Mutations of a minibinder designed against a DUF5615 family PIN-like protein

The starting design was a 73-residue minibinder directed at a DUF5615 family PIN-like protein from Rubrivirga. All structures and binding outcomes described here were predicted from modeled complexes rather than measured.

Target sequence, possibly a single domain of the protein: MRVLLDENVPRKLKREFSSEHEVVTVQEHGWSGVLNGELLRAADAEFEAFVTLDRGIEYQQDRSRLTLRVVIIRAFSDKLEDLVPLAPSVQVALARLAPGGLAHVSG

Starting binder sequence: MAKITQAGPDAIRVELEVKGVRQAILFVGPNPLQLFLDALDNGRDFARHLGLSEAEVREVEEELRRAWRVHLQ

Here is the predicted structure of the unmutated complex.
Amino acid sequence: MRVLLDENVPRKLKREFSSEHEVVTVQEHGWSGVLNGELLRAADAEFEAFVTLDRGIEYQQDRSRLTLRVVIIRAFSDKLEDLVPLAPSVQVALARLAPGGLAHVSG
Amino acid sequence: MAKITQAGPDAIRVELEVKGVRQAILFVGPNPLQLFLDALDNGRDFARHLGLSEAEVREVEEELRRAWRVHLQ
Repeated sequence: MRVLLDENVPRKLKREFSSEHEVVTVQEHGWSGVLNGELLRAADAEFEAFVTLDRGIEYQQDRSRLTLRVVIIRAFSDKLEDLVPLAPSVQVALARLAPGGLAHVSG
Repeated sequence: MAKITQAGPDAIRVELEVKGVRQAILFVGPNPLQLFLDALDNGRDFARHLGLSEAEVREVEEELRRAWRVHLQ
């Protein structure tokens, strides 16, 4: 699955995804600073899933028109050591979400 | 209204309707019911973003809490 990691997700989290996923960060894709509504629409054209720590994404109404899956990580902090244990649950969510679906993941 | 179903040993699915739009949200983790309750407590401010009144927010929250109690039975 082609997965976009939001700017607030540490880049090194990519290492925790199985090789069947093609994982790219917002920064690596050249979309740093793009606002949430525009970001989601751009991501829908190129990616199958978006992973973020920003809980505000849940309330984007335009999201209902997109096929992009969204996973919100609810971690203790934004530090890598707190996110690595959640990577298996993120991948479970990716496997269970239908296009356009939303998931919350925690440890 | 609001409905909670088990979506595996580590996941629940919450279905609800907000302003005529049906939504389904997946909660994944070792205690997905607790994750849902934490999200509910933290999600009250989203209602102002969606244009819901304080009374409407309390109604949605009450529906979700009732669905949770039914799910536990």

The binder's third strand lay along a target strand, with binder L26 and V28 making backbone hydrogen bonds to target L102, H104 and S106. The side chain of L26 rested against target A93, L97 and A103, and that of V28 against S89, V92, A93 and V105. Binder I25, F27 and P30 touched target L102, H104 and G107, respectively. On the binder's first helix, L35 met target R74, H104 and S106, and H49 met target Y59. Target R96 formed a hydrogen bond with the backbone of binder A7 and a salt bridge with binder D10.

Each variant was made from, and compared with, the best design up to that point, called the baseline. All mutations were in the binder.

(1) The L35Q variant was predicted to bind the target about as well as the baseline. In the first helix, leucine's packing against target R74, H104 and S106 gave way to a glutamine hydrogen bond with S106. The polar contact may have offset the lost nonpolar surface. The baseline was kept.

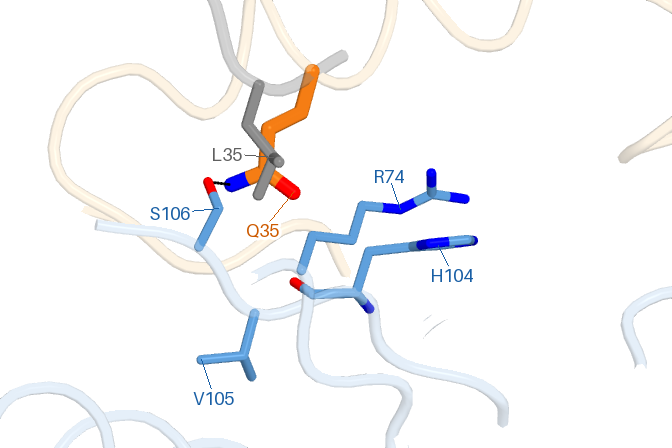
L35Q beside target R74, H104, V105 and S106, with the old side chain in gray, the new one in orange and target residues in blue. Here and below, any dashes link polar atoms that lie close in one sampled model; some don't hold up in repeat predictions, and the text doesn't count them.

(2) Carrying F46W, the binder was predicted to bind like the baseline. The phenylalanine, in the first helix, had only grazed target Y59. The larger tryptophan lay against target E58, and binder D45 came into contact with Y59. The added contact brought no evident benefit, and F46 was retained.

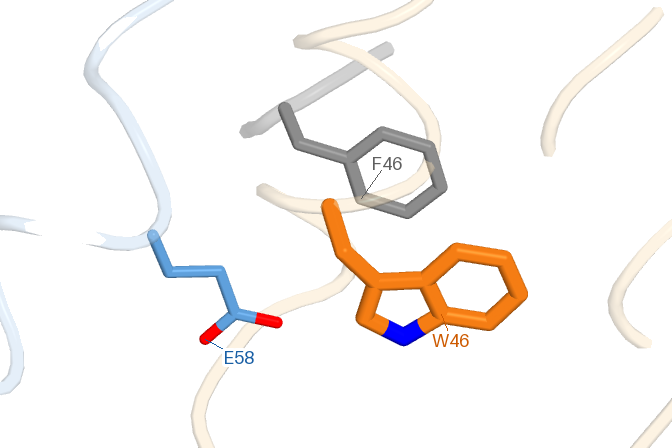
F46W and target E58, with the old binder laid onto the new pose.

(3) A24V, when placed in the baseline, appeared inconsequential for predicted binding. Alanine and valine at this third-strand position both made only marginal contact with target L102, so the extra methyl groups probably had little to engage. The mutation was not adopted.

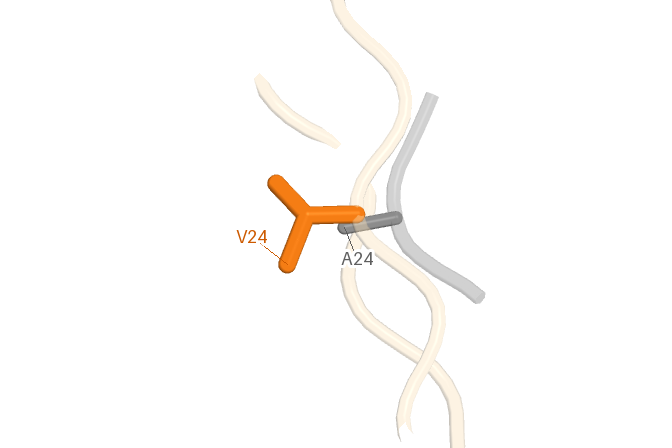
A24V, with no target residue close enough to be drawn.

(4) The L35T variant showed unchanged predicted binding. Like glutamine, threonine replaced the packing on target R74, H104 and S106 with a hydrogen bond to S106. Two polar side chains of different lengths had now matched leucine, suggesting that this site did not require a hydrophobic residue. L35 remained.

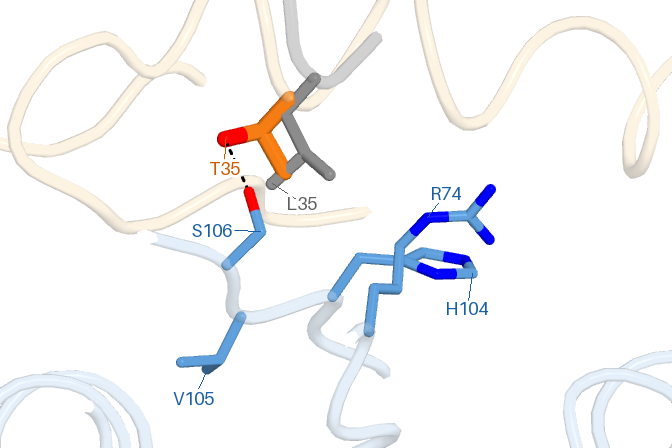
L35T near target R74, H104, V105 and S106.

(5) Predicted affinity after F27L and F46P together was essentially unchanged. Leucine at position 27 leaned on target H104 as phenylalanine had, so that contact did not seem to need an aromatic ring. Proline at position 46 gave up a faint contact with target Y59. Proline often distorts helices, but the pair showed no net cost. Neither mutation was carried forward.

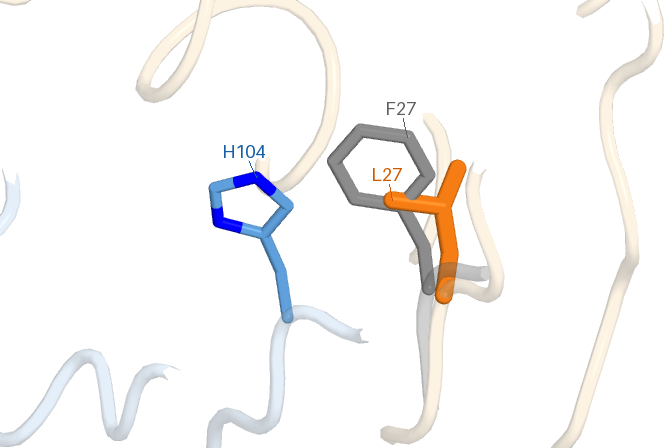
F27L next to target H104.

(6) For the H49Q variant, the prediction was binding comparable to the baseline. Glutamine preserved the histidine's contact between the first helix and target Y59, and added a hydrogen bond to the Y59 backbone. Such a bond can do little more than replace one to water, which might explain the lack of gain. H49 was kept.

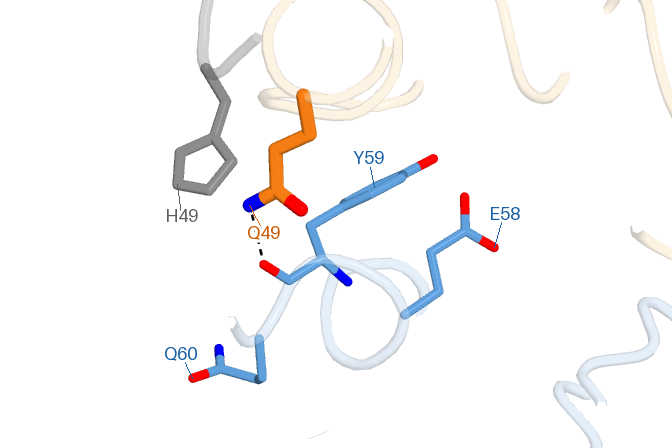
H49Q with target E58, Y59 and Q60, the old binder being laid onto the new pose.

(7) Carrying L26M and L50Y, the binder was predicted to bind better than the baseline. Methionine maintained the strand's backbone bonds to target L102 and H104 and the packing on A93, L97 and A103, and it also reached R96. A flexible, unbranched side chain could plausibly follow this largely nonpolar surface more closely. Position 50, in the first helix, had no persistent target contact as either leucine or tyrosine, although binder D45 now touched target Y59. Neither mutation was tested alone, so the gain belonged to the pair, and both entered the baseline.

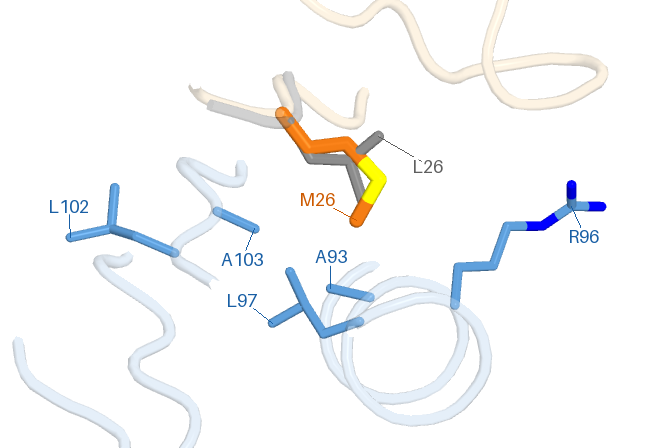
L26M among target A93, R96, L97, L102 and A103.

(8) Q23K, when placed in this baseline, appeared unfavorable to predicted binding. The glutamine, on the third strand, had formed a hydrogen bond with target E58. Lysine might have been expected to pair with that glutamate, but it made no lasting target contact. Binder F46 also lost its packing on target Y59, while binder H49 gained a hydrogen bond to the E58 backbone. The cost may have reflected this wider rearrangement. Q23 was retained.

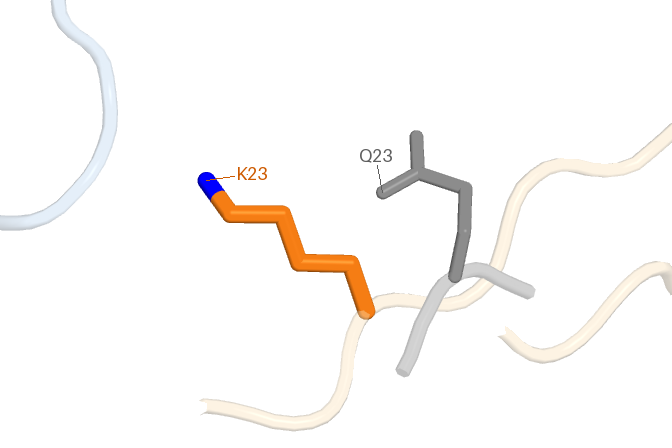
Q23K, with the old binder laid onto the new pose and no target residue near enough to be drawn.

(9) The N42D variant showed reduced predicted binding. N42, in the first helix, had been hydrogen-bonded to target H104 and, through its backbone, to target Y59. Aspartate exchanged these bonds for a salt bridge with target R74, and binder L35 picked up contact with target V105. The salt bridge apparently did not compensate, perhaps because a carboxylate is costly to desolvate and cannot donate hydrogen bonds as an amide does. The mutation was dropped.

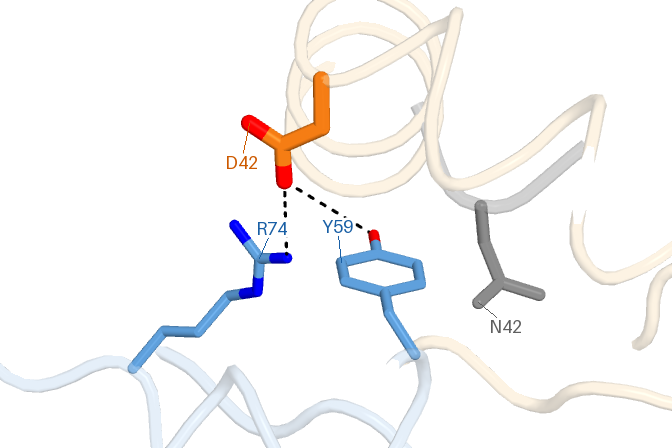
N42D with target Y59 and R74, the old binder being laid onto the new pose.

(10) Predicted affinity after M26R and F46V was greatly reduced. The complex could not be modeled with confidence, so no new contacts could be assigned. In the baseline, M26 had lain against target A93, R96, L97 and A103, and F46 against target Y59. A positive charge in that mostly nonpolar site, beside R96, was a likely cause, especially as position 46 had tolerated other replacements. The two effects were not separated, however, and both mutations were discarded.

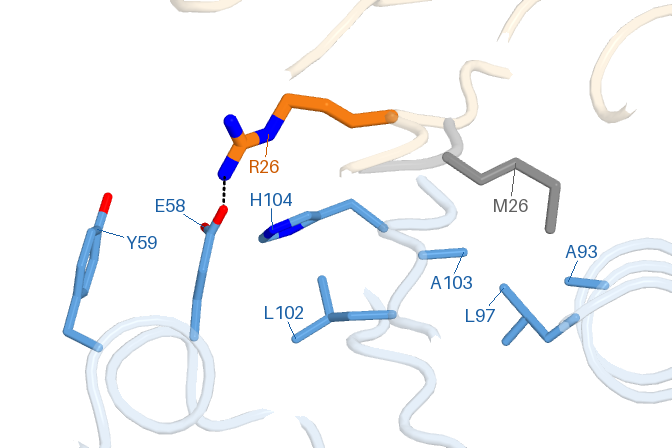
M26R, drawn with target E58, Y59, A93, L97, L102, A103 and H104.

(11) The G8A variant was predicted to bind the target far better. Glycine in the first strand had scarcely reached target R96, whereas alanine packed against it. The first helix also changed its contacts: binder D38 lay against target R74, D41 formed a salt bridge with target R55, and the F46 backbone formed a hydrogen bond with target Y59. Packing of binder D45 and F46 on Y59 was lost, as was that of binder V28 on target V105. Alanine restricts the backbone more than glycine does, so it may have steadied the strand and resettled the binder, in addition to supplying a methyl group. G8A joined the baseline.

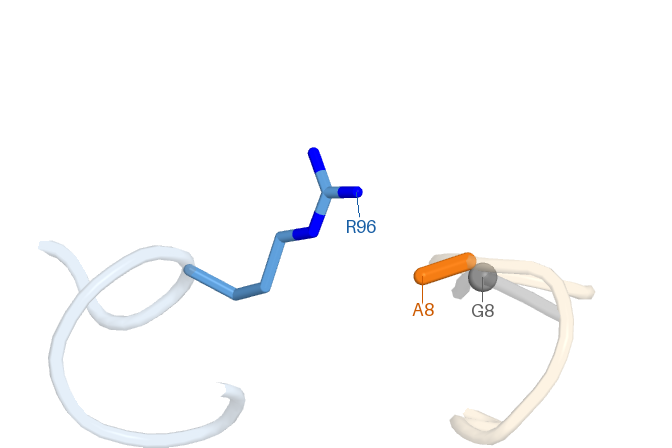
G8A beside target R96.

(12) Carrying V28L and L35R, the binder was predicted to bind far worse than the new baseline. Leucine at position 28 kept the backbone bonds to target H104 and S106 and the contacts with V92 and A93, but exchanged S89 for V105. Position 35, by now only brushing target S106, remained peripheral as arginine, near S106 and G107. Binder A8 lost its contact with target R96, and binder Q23 its bond to target E58. The larger leucine may have displaced the strand, or the arginine may have been repelled near target R74. Neither could be singled out, and neither was kept.

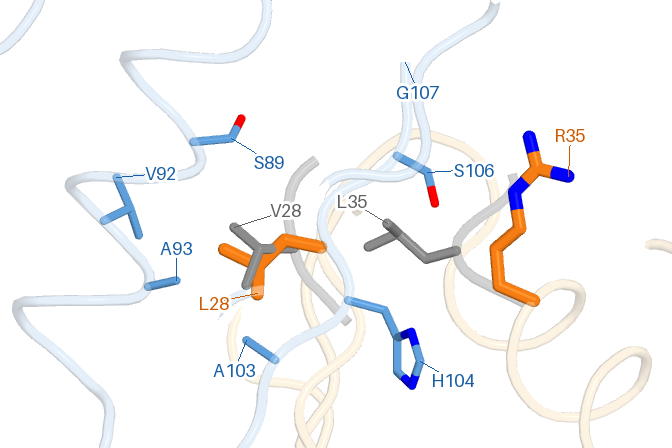
V28L and L35R with target S89, V92, A93, A103, H104, S106 and G107.

(13) M26I and Q34R, when placed together in the baseline, appeared strongly unfavorable to predicted binding. Isoleucine retained methionine's backbone bonds and its contacts with target R96, L97 and A103. At position 34, in the first helix, arginine lost the glutamine's slight contact with target S106 and G107. These local changes did not explain so large a decline. Elsewhere, binder A8 parted from target R96, and binder Q23 and I25 from target E58, while binder L35 gained contact with target H104 and S106, and binder D45 with target Y59. This suggested a shifted pose, which either the branched isoleucine or the added charge could have caused. The baseline stood.

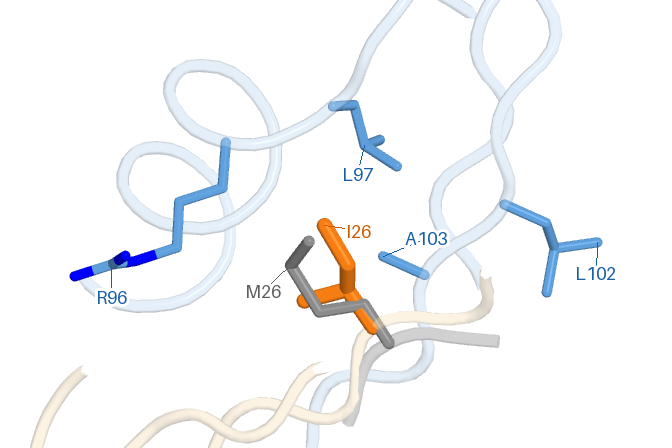
M26I among target R96, L97, L102 and A103.

(14) The D38N variant showed no clear change in predicted binding. Both aspartate and asparagine at this helix position lay against target R74 and formed a hydrogen bond with S106, although binder I25 lost contact with target E58 in the variant. Despite the neighboring arginine, shape and hydrogen bonding seemed to matter more here than negative charge. D38 was retained.

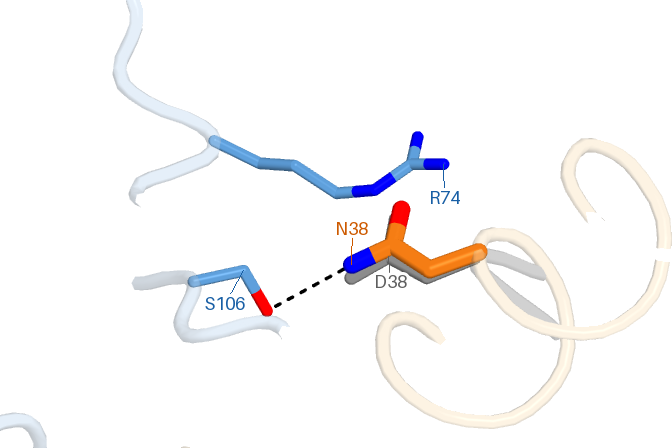
D38N next to target R74 and S106.

(15) Predicted affinity after F27Y was about the same. Tyrosine rested on target H104 as phenylalanine had, and its hydroxyl formed no new bond to the target. Binder I25 gained contact with H104 and lost it with E58. Together with variant 5, this suggested that several bulky side chains could cover H104. F27 remained.

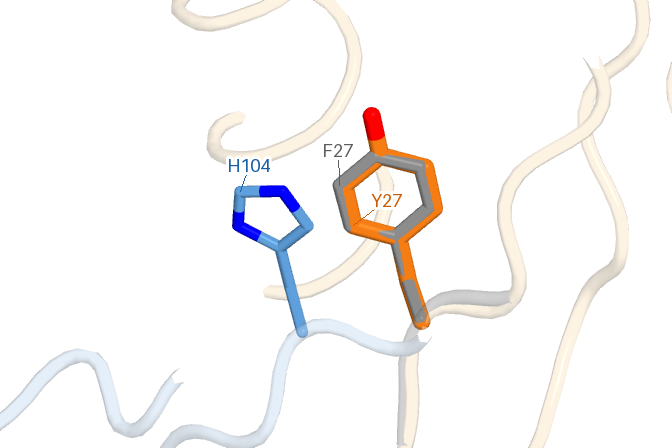
F27Y against target H104.

(16) The D45S variant was expected, from its model, to bind much as the baseline did. Aspartate and serine in this part of the first helix both only skimmed target Y59, consistent with a peripheral position where charge and size mattered little. The mutation was not adopted.

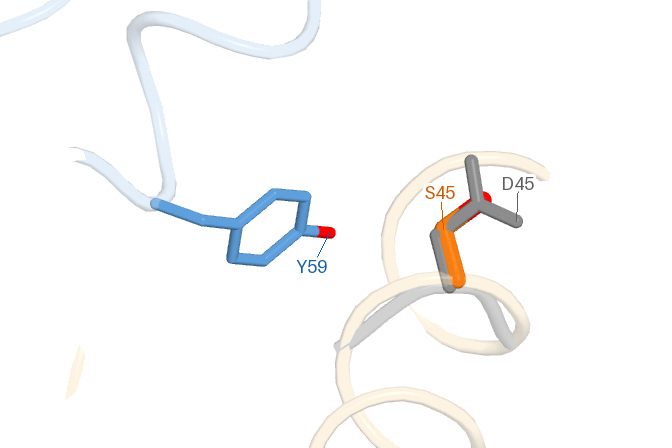
D45S near target Y59.

(17) Carrying F46Y, the binder was predicted to bind on a par with the baseline. The hydrogen bond from position 46 to target Y59 used the binder's backbone and survived the change of side chain. The bond between binder Q23 and target E58 disappeared without evident cost, so its loss alone probably did not account for variant 8. F46 was kept.

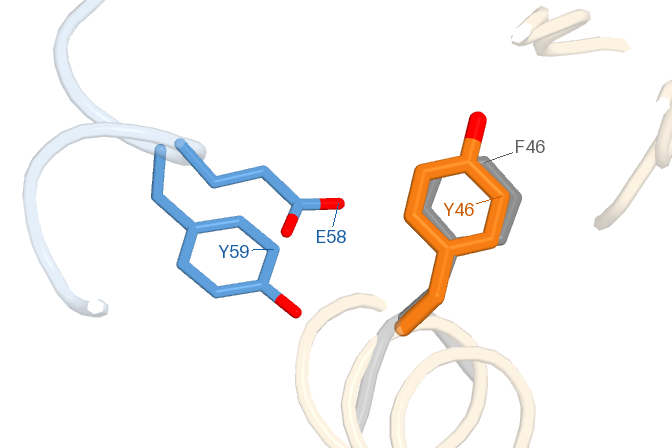
F46Y with target E58 and Y59.

The best design overall was variant 11, which carried G8A, L26M and L50Y. It was predicted to bind far better than the starting design, and its interface was modeled with confidence.

Final binder sequence: MAKITQAAPDAIRVELEVKGVRQAIMFVGPNPLQLFLDALDNGRDFARHYGLSEAEVREVEEELRRAWRVHLQ

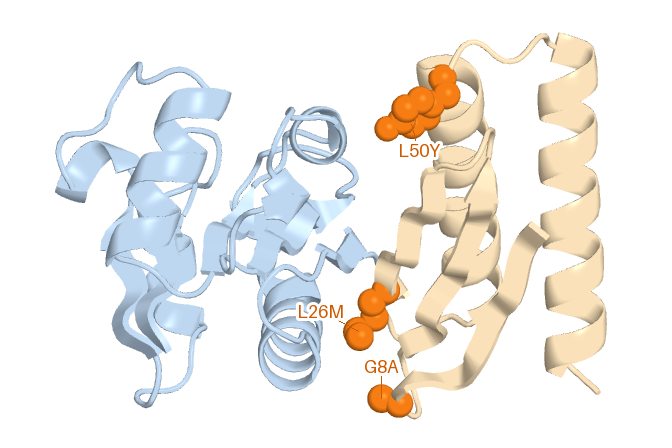
The final complex, with the target in pale blue, the binder in pale orange and side chains that differ from the start as orange spheres.

Overall, the predictions favored a binder strand paired by backbone hydrogen bonds with target L102, H104 and S106. On that strand, they favored methionine at position 26, against target R96, L97 and A103, and a compact valine at position 28, against target S89, V92 and A93. Methionine's advantage was seen only together with tyrosine at position 50. The clearest single preference was for alanine over glycine at binder position 8, against target R96, and that contact was missing from both later variants with much weaker predicted binding.

Polar contacts completed the interface. The predictions favored neutral amides at binder positions 23 and 42, both hydrogen-bonded to target E58 in the final model. Binder D41 formed salt bridges with target R55 and R74, although it was never varied. Position 38 accepted aspartate or asparagine against target R74 and S106, and position 49 accepted histidine or glutamine against target Y59. Positions 24, 27, 45 and 46 also tolerated substitution without predicted gain, as did position 35 for neutral polar residues.

The predictions argued against lysine at position 23 and aspartate at position 42, even with oppositely charged target residues nearby. They argued more strongly against the pairs M26R with F46V, V28L with L35R, and M26I with Q34R. Each pair altered a central strand residue and introduced an arginine, so the predictions favored leaving M26 and V28 in place and being cautious with added positive charge near this arginine-bearing surface.